# Edits to a minibinder against a bacterial HAD hydrolase

The target is a bacterial HAD hydrolase of family IA.

Target sequence: MIDTIIFDMDGVLVDSEYTFLRSKTDMLHAEGHFKEESYQYQFMGTTADFMWQTMKEELQLPRSVDEYIAEMNQRREAIIAKDGVRAIKHVQEFVKALAEAGFKLGVASSSRKTEIESHLIALGLRPYFSQLVSGEEVAHSKPAPDVFLKTAALLEANPKNCVVFEDTHNGSKAAKAAGMYCIGFANPDYPVQELIADEIIQDFREINVAELRQKA

Starting binder: MLTRAEQARADRARIAQLLPIERPLMRRIFPLRRAADRVKARMDADPGGPRYEALRRRRARLERKDQALPQILAPLMYERFVKEARLARQ

Here is the predicted structure of the unmutated complex.
């Protein structure tokens, strides 16, 4: 019986993709490459190194990949500082409902531990999560199962009794590698990734909280 | 029944046994993932090409191995993380 829910943060709790799309688009505009934001859709779900190496070669950009990554991250931080942290639609009420139903709740994210904590505080979600695990705390990043297995261990939960919410190809693969049930979140606001999930939703309101107990 | 000190020694000893098993097997997984990703990229570059179906079948074989091997390791990794969590609470 499912007793534990583990969330990815970016793209599942925090609507952070627009910060990547906007920052990269503005950076290209600043260097005279007037691409529409949709040009960036091809890079969703890829690494920062891959996306910037590709753009550098295609557009003959003059700076190093590391310089572009650093500026992208600075611009993303500035967007968040100005706009505040944006929640994924309906997820705050969903997390509250899971907590009220008595599920053990954790976050397993590739982001730094301090970022995870600050974003959850900003969304009013921090009190619902008893464990936060950063990719910094494990040896192998997604799609390796490390971050999910560590989160389950800290929650004192059997992986067979865990459901994972993920929005990426690598994250969904990590959840399945951990032996967990995976619900893929295919956000309609963005191009869809190939999800290796047991089921797919487009809106957290599709989930009947009581029925989660029976997933496996 | 073990005391706390005896349990901690047993946990540390078990962790030390598990890591040498886990690391080599995890290193075998990364090449499988990269190979599958390279095949996917070739499929996406020429979706109507004469080799598309052969590439699809090759990707499926690699994906099956990429999924199966981590699932063999996951119980061992989970056991290690449980013992690490217990030690951290002491």
């Amino acid at each position: 019986m499912i007793d534990t829910i583990i969330f990815d943060m970016d793209g599942v709790l925090v609507d952070s993709e627009y910060t990547f799309l906007r920052s990269k688009t503005d950076m290209l505009h600043a260097e005279g490459h007037f691409k529409e934001e949709s040009y960036q859709y091809q890079f969703m779900g890829t690494t920062a190194d891959f996306m910037w190496q590709t753009m550098k070669e295609e557009l003959q950009l003059p700076r190093s990949v590391d310089e572009y990554i650093a500026e992208m991250n600075q611009r993303r931080e500035a967007i968040i500082a100005k706009d505040g942290v944006r929640a994924i639609k309906h997820v705050q009420e969903f997390v509250k409902a899971l907590a009220e139903a008595g599920f053990k709740l954790g976050v397993a994210s590739s982001s730094r531990k301090t970022e995870i904590e600050s974003h959850l505080i900003a969304l009013g979600l921090r009190p619902y999560f008893s464990q936060l695990v950063s990719g910094e705390e494990v040896a192998h990043s997604k799609p390796a199962p490390d971050v999910f297995l560590k989160t389950a261990a800290l929650l004192e939960a059997n992986p067979k009794n865990c459901v994972v919410f993920e929005d990426t190809h690598n994250g969904s693969k990590a959840a399945k590698a951990a032996g967990m049930y995976c619900i893929g979140f295919a956000n309609p606001d963005y191009p869809v990734q190939e999800l290796i999930a047991d089921e797919i939703i487009q809106d957290f309101r599709e989930i009947n909280v009581a029925e989660l107990r029976q997933k496996a | 029944m073990l005391t706390r000190a005896e349990q901690a020694r047993a946990d540390r000893a078990r962790i030390a046994q598990l890591l040498p098993i886990e690391r080599p097997l995890m290193r075998r997984i990364f090449p499988l993932r990269r190979a599958a990703d390279r095949v996917k990229a070739r499929m996406d570059a020429d979706p109507g090409g004469p080799r598309y179906e052969a590439l699809r079948r090759r990707r499926a074989r690699l994906e099956r191995k990429d999924q199966a091997l981590p699932q063999i390791l996951a119980p061992l990794m989970y056991e290690r993380f449980v013992k690490e969590a217990r030690l951290a609470r002491q």

All structures here were modeled, so every effect on binding is a prediction rather than a measurement.

1. Histidine in place of Phe30, on the binder's first helix, left predicted binding essentially unchanged. The phenyl ring had rested against the target's His140, whereas the more polar histidine found no steady partner. That contact apparently contributed little, and the starting design remained the current lead.

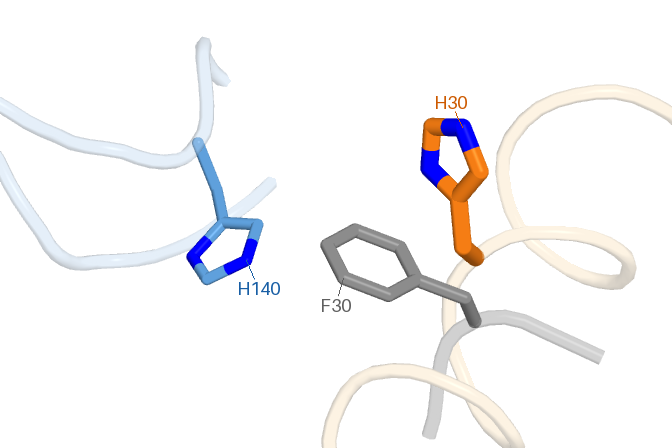
Histidine in place of binder Phe30 beside His140, with the old side chain gray, the new one orange and target residues blue. Throughout, dashed lines are the polar contacts of just the one model drawn; the description keeps to bonds found in a majority of the models.

2. With arginines in place of Glu63 and Met77, both on the second helix, predicted affinity decreased sharply. Glu63 had formed a salt bridge with the target's Lys173, which the positively charged arginine could not keep. Arg77 gained a salt bridge to Asp146 and a hydrogen bond to His140 on the target, but gave up methionine's hydrophobic contact with Leu149. The bridge from binder Arg59 to target Glu194 also disappeared. The losses evidently outweighed the gains, though neither edit could be blamed alone.

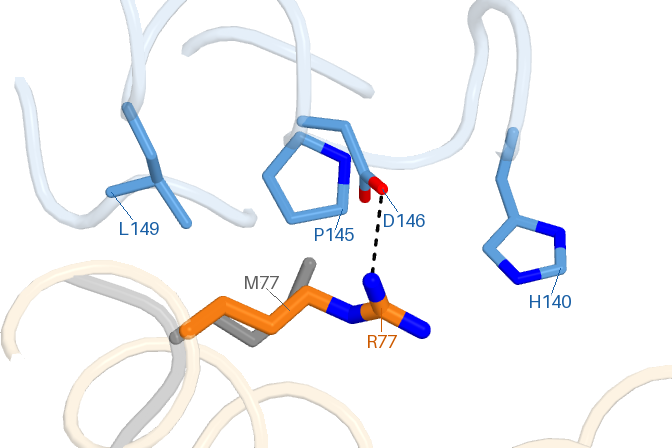
Arginine in place of binder Met77, with target His140, Pro145, Asp146 and Leu149.

3. A mutant with methionine in place of Gln67 and serine in place of Ala85 performed about as well as the current lead in silico. Met67 lay against the target's Lys176, where glutamine had made no lasting contact, while Ser85 only grazed target Ala153 and Leu154, as alanine had. The extra contact brought no evident benefit, and neither edit was kept.

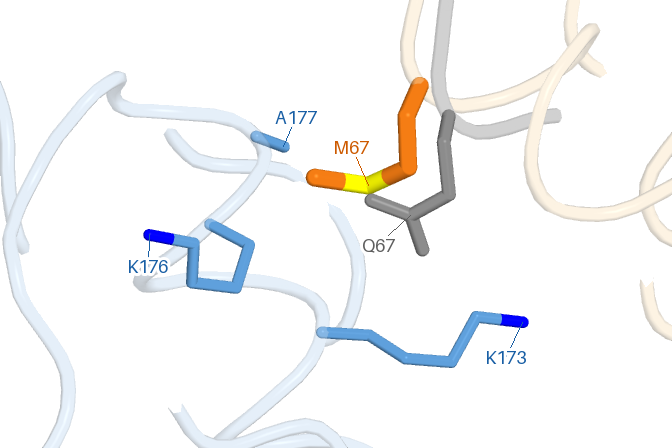
Methionine in place of binder Gln67, with target Lys173, Lys176 and Ala177.

4. Glutamine in place of Lys40, on the first helix, together with aspartate in place of Tyr78, on the second, was expected to reduce affinity severely. Lys40 had merely brushed the target's Glu194, and Gln40 had no stable contact. Tyr78 had covered target Ala152, Ala153 and Pro159 and hydrogen-bonded to the backbone of Ala157. The mutant adopted a different pose, with Asp78 near the like-charged target Glu37. A short carboxylate suits that nonpolar patch poorly, making it the likelier cause, although it was not tested alone.

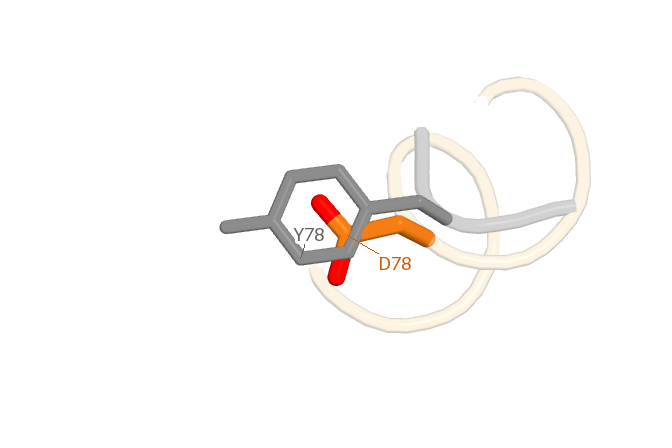
Aspartate in place of binder Tyr78, with the old binder laid onto the new pose and no target residue close enough to draw.

5. Predicted affinity held steady with arginine in place of Phe30 and phenylalanine in place of Tyr78. Arg30 lost the contact with target His140. Phe78, lacking a hydroxyl, gave up the hydrogen bond to Ala157, but still covered Ala152, Ala153 and Pro159 and also reached Leu149. This suggested that the ring mattered more than its hydroxyl. The current lead stayed as it was.

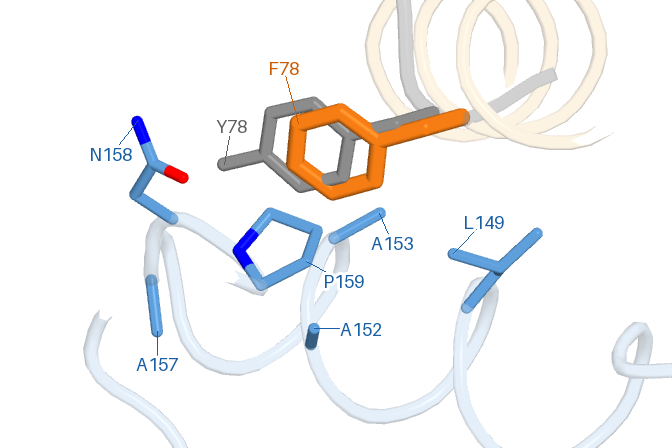
Phenylalanine in place of binder Tyr78, with target Leu149, Ala152, Ala153, Ala157, Asn158 and Pro159.

6. Glutamate in place of Ile21 and glutamine in place of Arg33, both on the first helix, improved predicted binding. Neither residue at position 21 engaged the target consistently, and Gln33 only skimmed target Pro143, against which arginine had packed. The contacts therefore did not explain the gain. Both edits made the binder less positive, which might have helped near the target's lysines, but their effects were not separated. This mutant became the current lead.

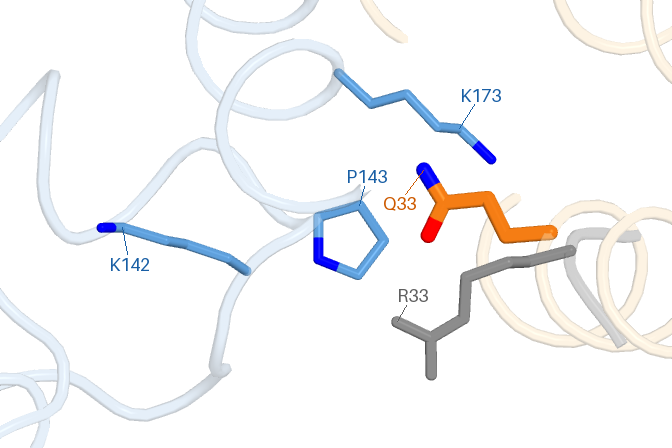
Glutamine in place of binder Arg33, with target Lys142, Pro143 and Lys173.

7. With serine in place of Pro70, within the second helix, predicted affinity increased. Serine sat against the target's Ala177 just as proline had, but the neighboring binder residues changed: Gln67 now packed against target Lys176, and both Gln67 and Gln71 hydrogen-bonded to its backbone. Proline lacks the amide hydrogen that a regular helix needs, so removing it may have let this stretch settle better onto the target. Ser70 joined Glu21 and Gln33 in the current lead.

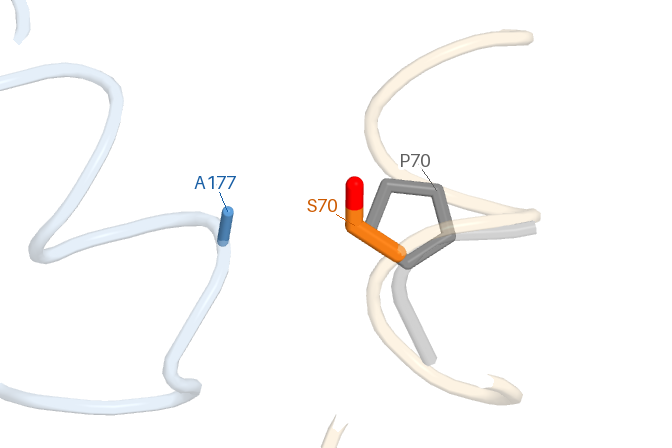
Serine in place of binder Pro70, next to target Ala177.

8. Lysine in place of Arg89, near the end of the second helix, made no appreciable difference to predicted affinity. It formed a salt bridge with the target's Glu156, which arginine had scarcely reached. An ion pair at a helix end is probably too exposed to water to add much, and the edit was not retained.

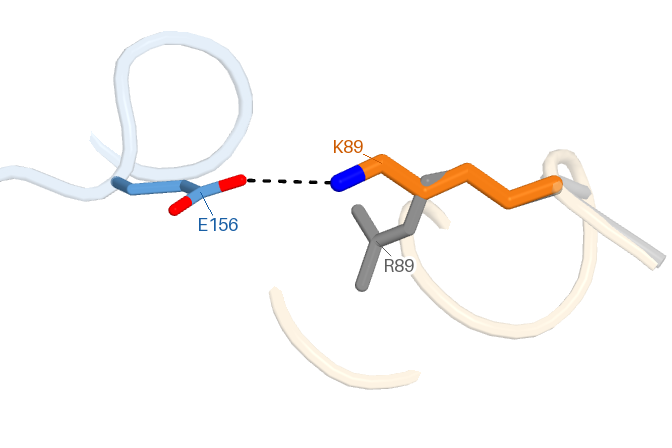
Lysine in place of binder Arg89, next to target Glu156.

9. The mutant carrying tryptophan in place of Phe30 and valine in place of Arg59 underperformed the current lead in silico. The bulkier ring made only glancing contact with target His140, and the short, uncharged valine lost the salt bridge to Glu194. Binder Lys40 gained a hydrogen bond to target His169 but also approached the like-charged Lys173, while Gln67, Gln71 and Ala74 each lost a contact. Given the earlier tolerance at position 30, the missing bridge was a plausible cause, though tryptophan's bulk could not be excluded.

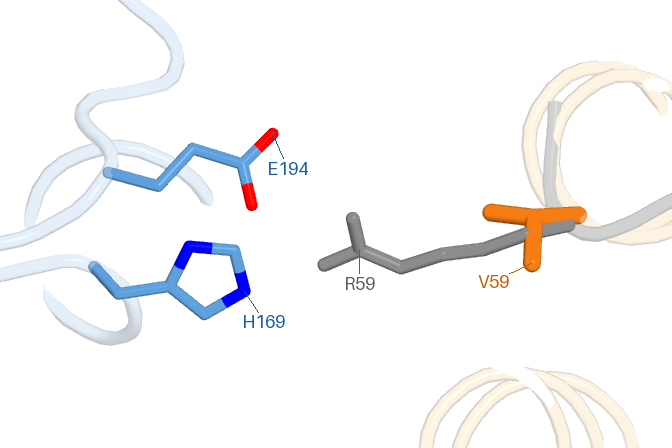
Valine in place of binder Arg59, with target His169 and Glu194.

10. Predicted binding was reduced by glycine in place of Ala74 combined with glutamine in place of Tyr78. The alanine methyl had fitted against target Leu149 and Ala178, whereas glycine kept only a faint contact with Leu149. Gln78 retained Pro159 alone among tyrosine's partners, and the hydrogen bonds from binder Gln67 and Gln71 to Lys176 were lost too. Both edits removed nonpolar surface, and glycine also tends to loosen helices, so either could have contributed.

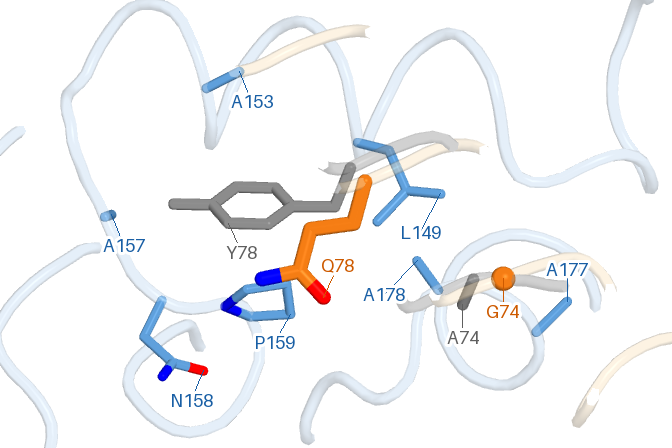
Glycine and glutamine in place of binder Ala74 and Tyr78, with target Leu149, Ala153, Ala157, Asn158, Pro159, Ala177 and Ala178.

11. Threonine in place of Ser70 left predicted binding about the same. It kept the contact with target Ala177, although binder Gln67 and Gln71 lost their interactions with Lys176. Those interactions thus seemed dispensable, and the earlier gain probably owed more to removing proline than to forming them. Serine stayed in the current lead.

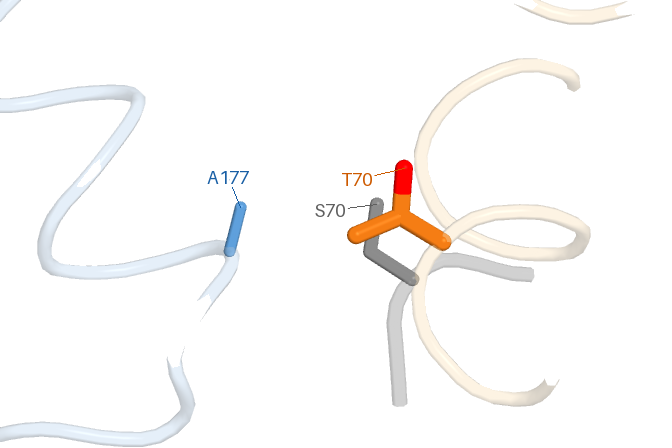
Threonine in place of binder Ser70, next to target Ala177.

12. Asparagine in place of Phe30 was expected to have little effect on affinity. The small amide did not hold the contact with target His140, and binder Gln67, Gln71 and Ala74 each shed a contact as well. Position 30 again appeared not to need an aromatic ring, and the edit was not carried forward.

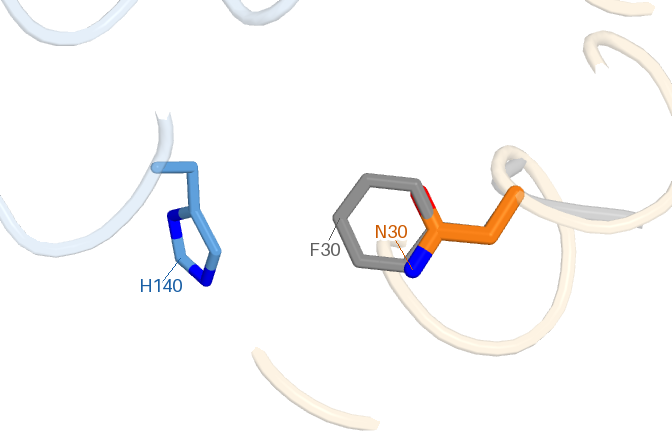
Asparagine in place of binder Phe30, beside target His140.

13. Phenylalanine in place of Tyr78, this time alone, matched the current lead in silico. The ring again covered target Leu149, Ala152, Ala153 and Pro159 without the hydrogen bond to Ala157, while binder Ala74 lost touch with Leu149. This supported the view that aromatic packing was the main job of position 78. Tyrosine was retained.

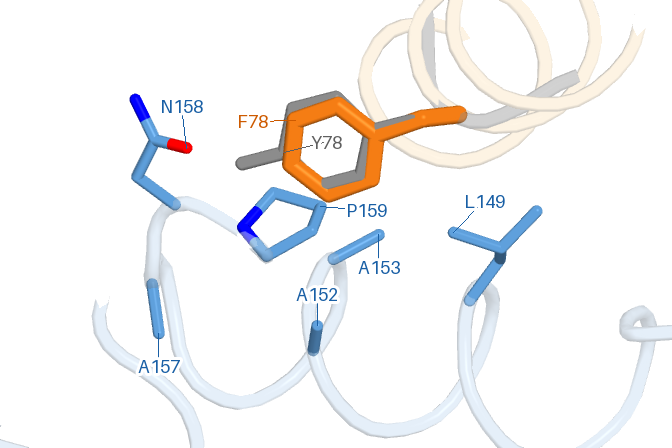
Phenylalanine in place of binder Tyr78, among target Leu149, Ala152, Ala153, Ala157, Asn158 and Pro159.

14. Predicted affinity decreased with arginine in place of Phe81, on the second helix. The phenyl ring had lain across target Asp146, Leu149 and Lys150. Arginine formed a salt bridge with Asp146 and still touched Lys150, but it put a positive charge beside that lysine and abandoned Leu149. Binder Gln67 and Gln71 also lost contacts. The new ion pair apparently could not offset the repulsion and the lost hydrophobic packing.

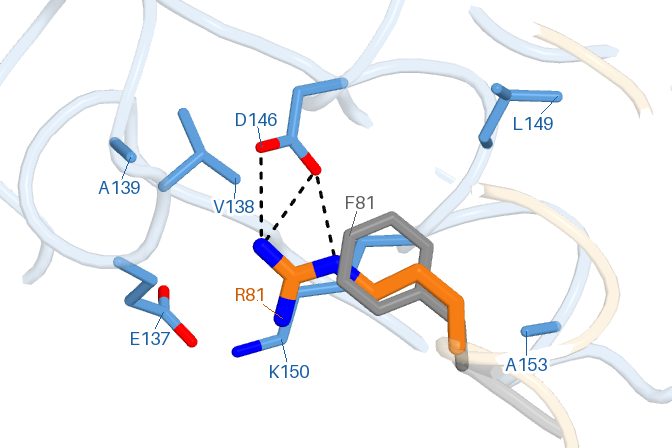
Arginine in place of binder Phe81, with target Glu137, Val138, Ala139, Asp146, Leu149, Lys150 and Ala153.

15. Leucine in place of Ala74 was expected to reduce affinity. Despite its size, leucine touched only target Ala178, where alanine had also reached Leu149. Binder Asp66 lost its salt bridge to Lys173, and Gln67 lost its hold on Lys176. The site probably had room for little more than a methyl group, so that the larger side chain displaced the helix.

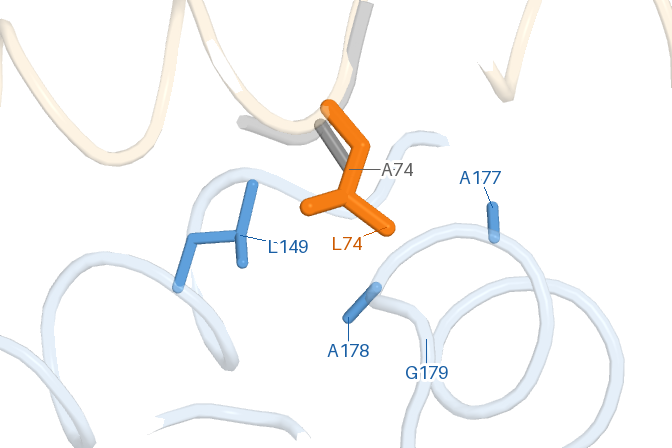
Leucine in place of binder Ala74, with target Leu149, Ala177, Ala178 and Gly179.

The best design overall was mutant 7, with glutamate in place of Ile21, glutamine in place of Arg33 and serine in place of Pro70. It far outperformed the starting design in silico, and its interface was predicted with confidence.

Final binder: MLTRAEQARADRARIAQLLPEERPLMRRIFPLQRAADRVKARMDADPGGPRYEALRRRRARLERKDQALSQILAPLMYERFVKEARLARQ

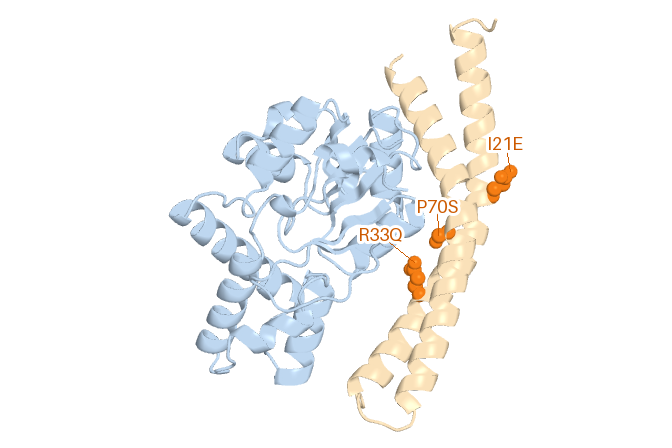
The final complex, with the target pale blue, the binder pale orange and the side chains that differ from the start as orange spheres.

The predictions favored a second helix without proline at position 70, where serine or threonine sat equally well against target Ala177. Its nonpolar face appeared to carry the interface: a small alanine at 74 against Leu149 and Ala178, Met77 and Phe81 over Leu149 and its neighbors, and tyrosine or phenylalanine at 78 over Ala152, Ala153 and Pro159. Binder Val82 also met Ala153 but was never varied.

Around that core, the models favored keeping binder Arg59 opposite target Glu194 and acidic residues at 63 and 66 near Lys173, although none was tested alone and only the bridges from 59 and 66 persisted in the final model. Glu21 and Gln33 were favored as a pair, for unclear reasons, while position 30 accepted several polar side chains. The predictions argued against leucine at 74 and arginine at 81, even with its new salt bridge. Less directly, since they came with other edits, they also disfavored glycine at 74, arginine at 63 or 77, and aspartate or glutamine at 78.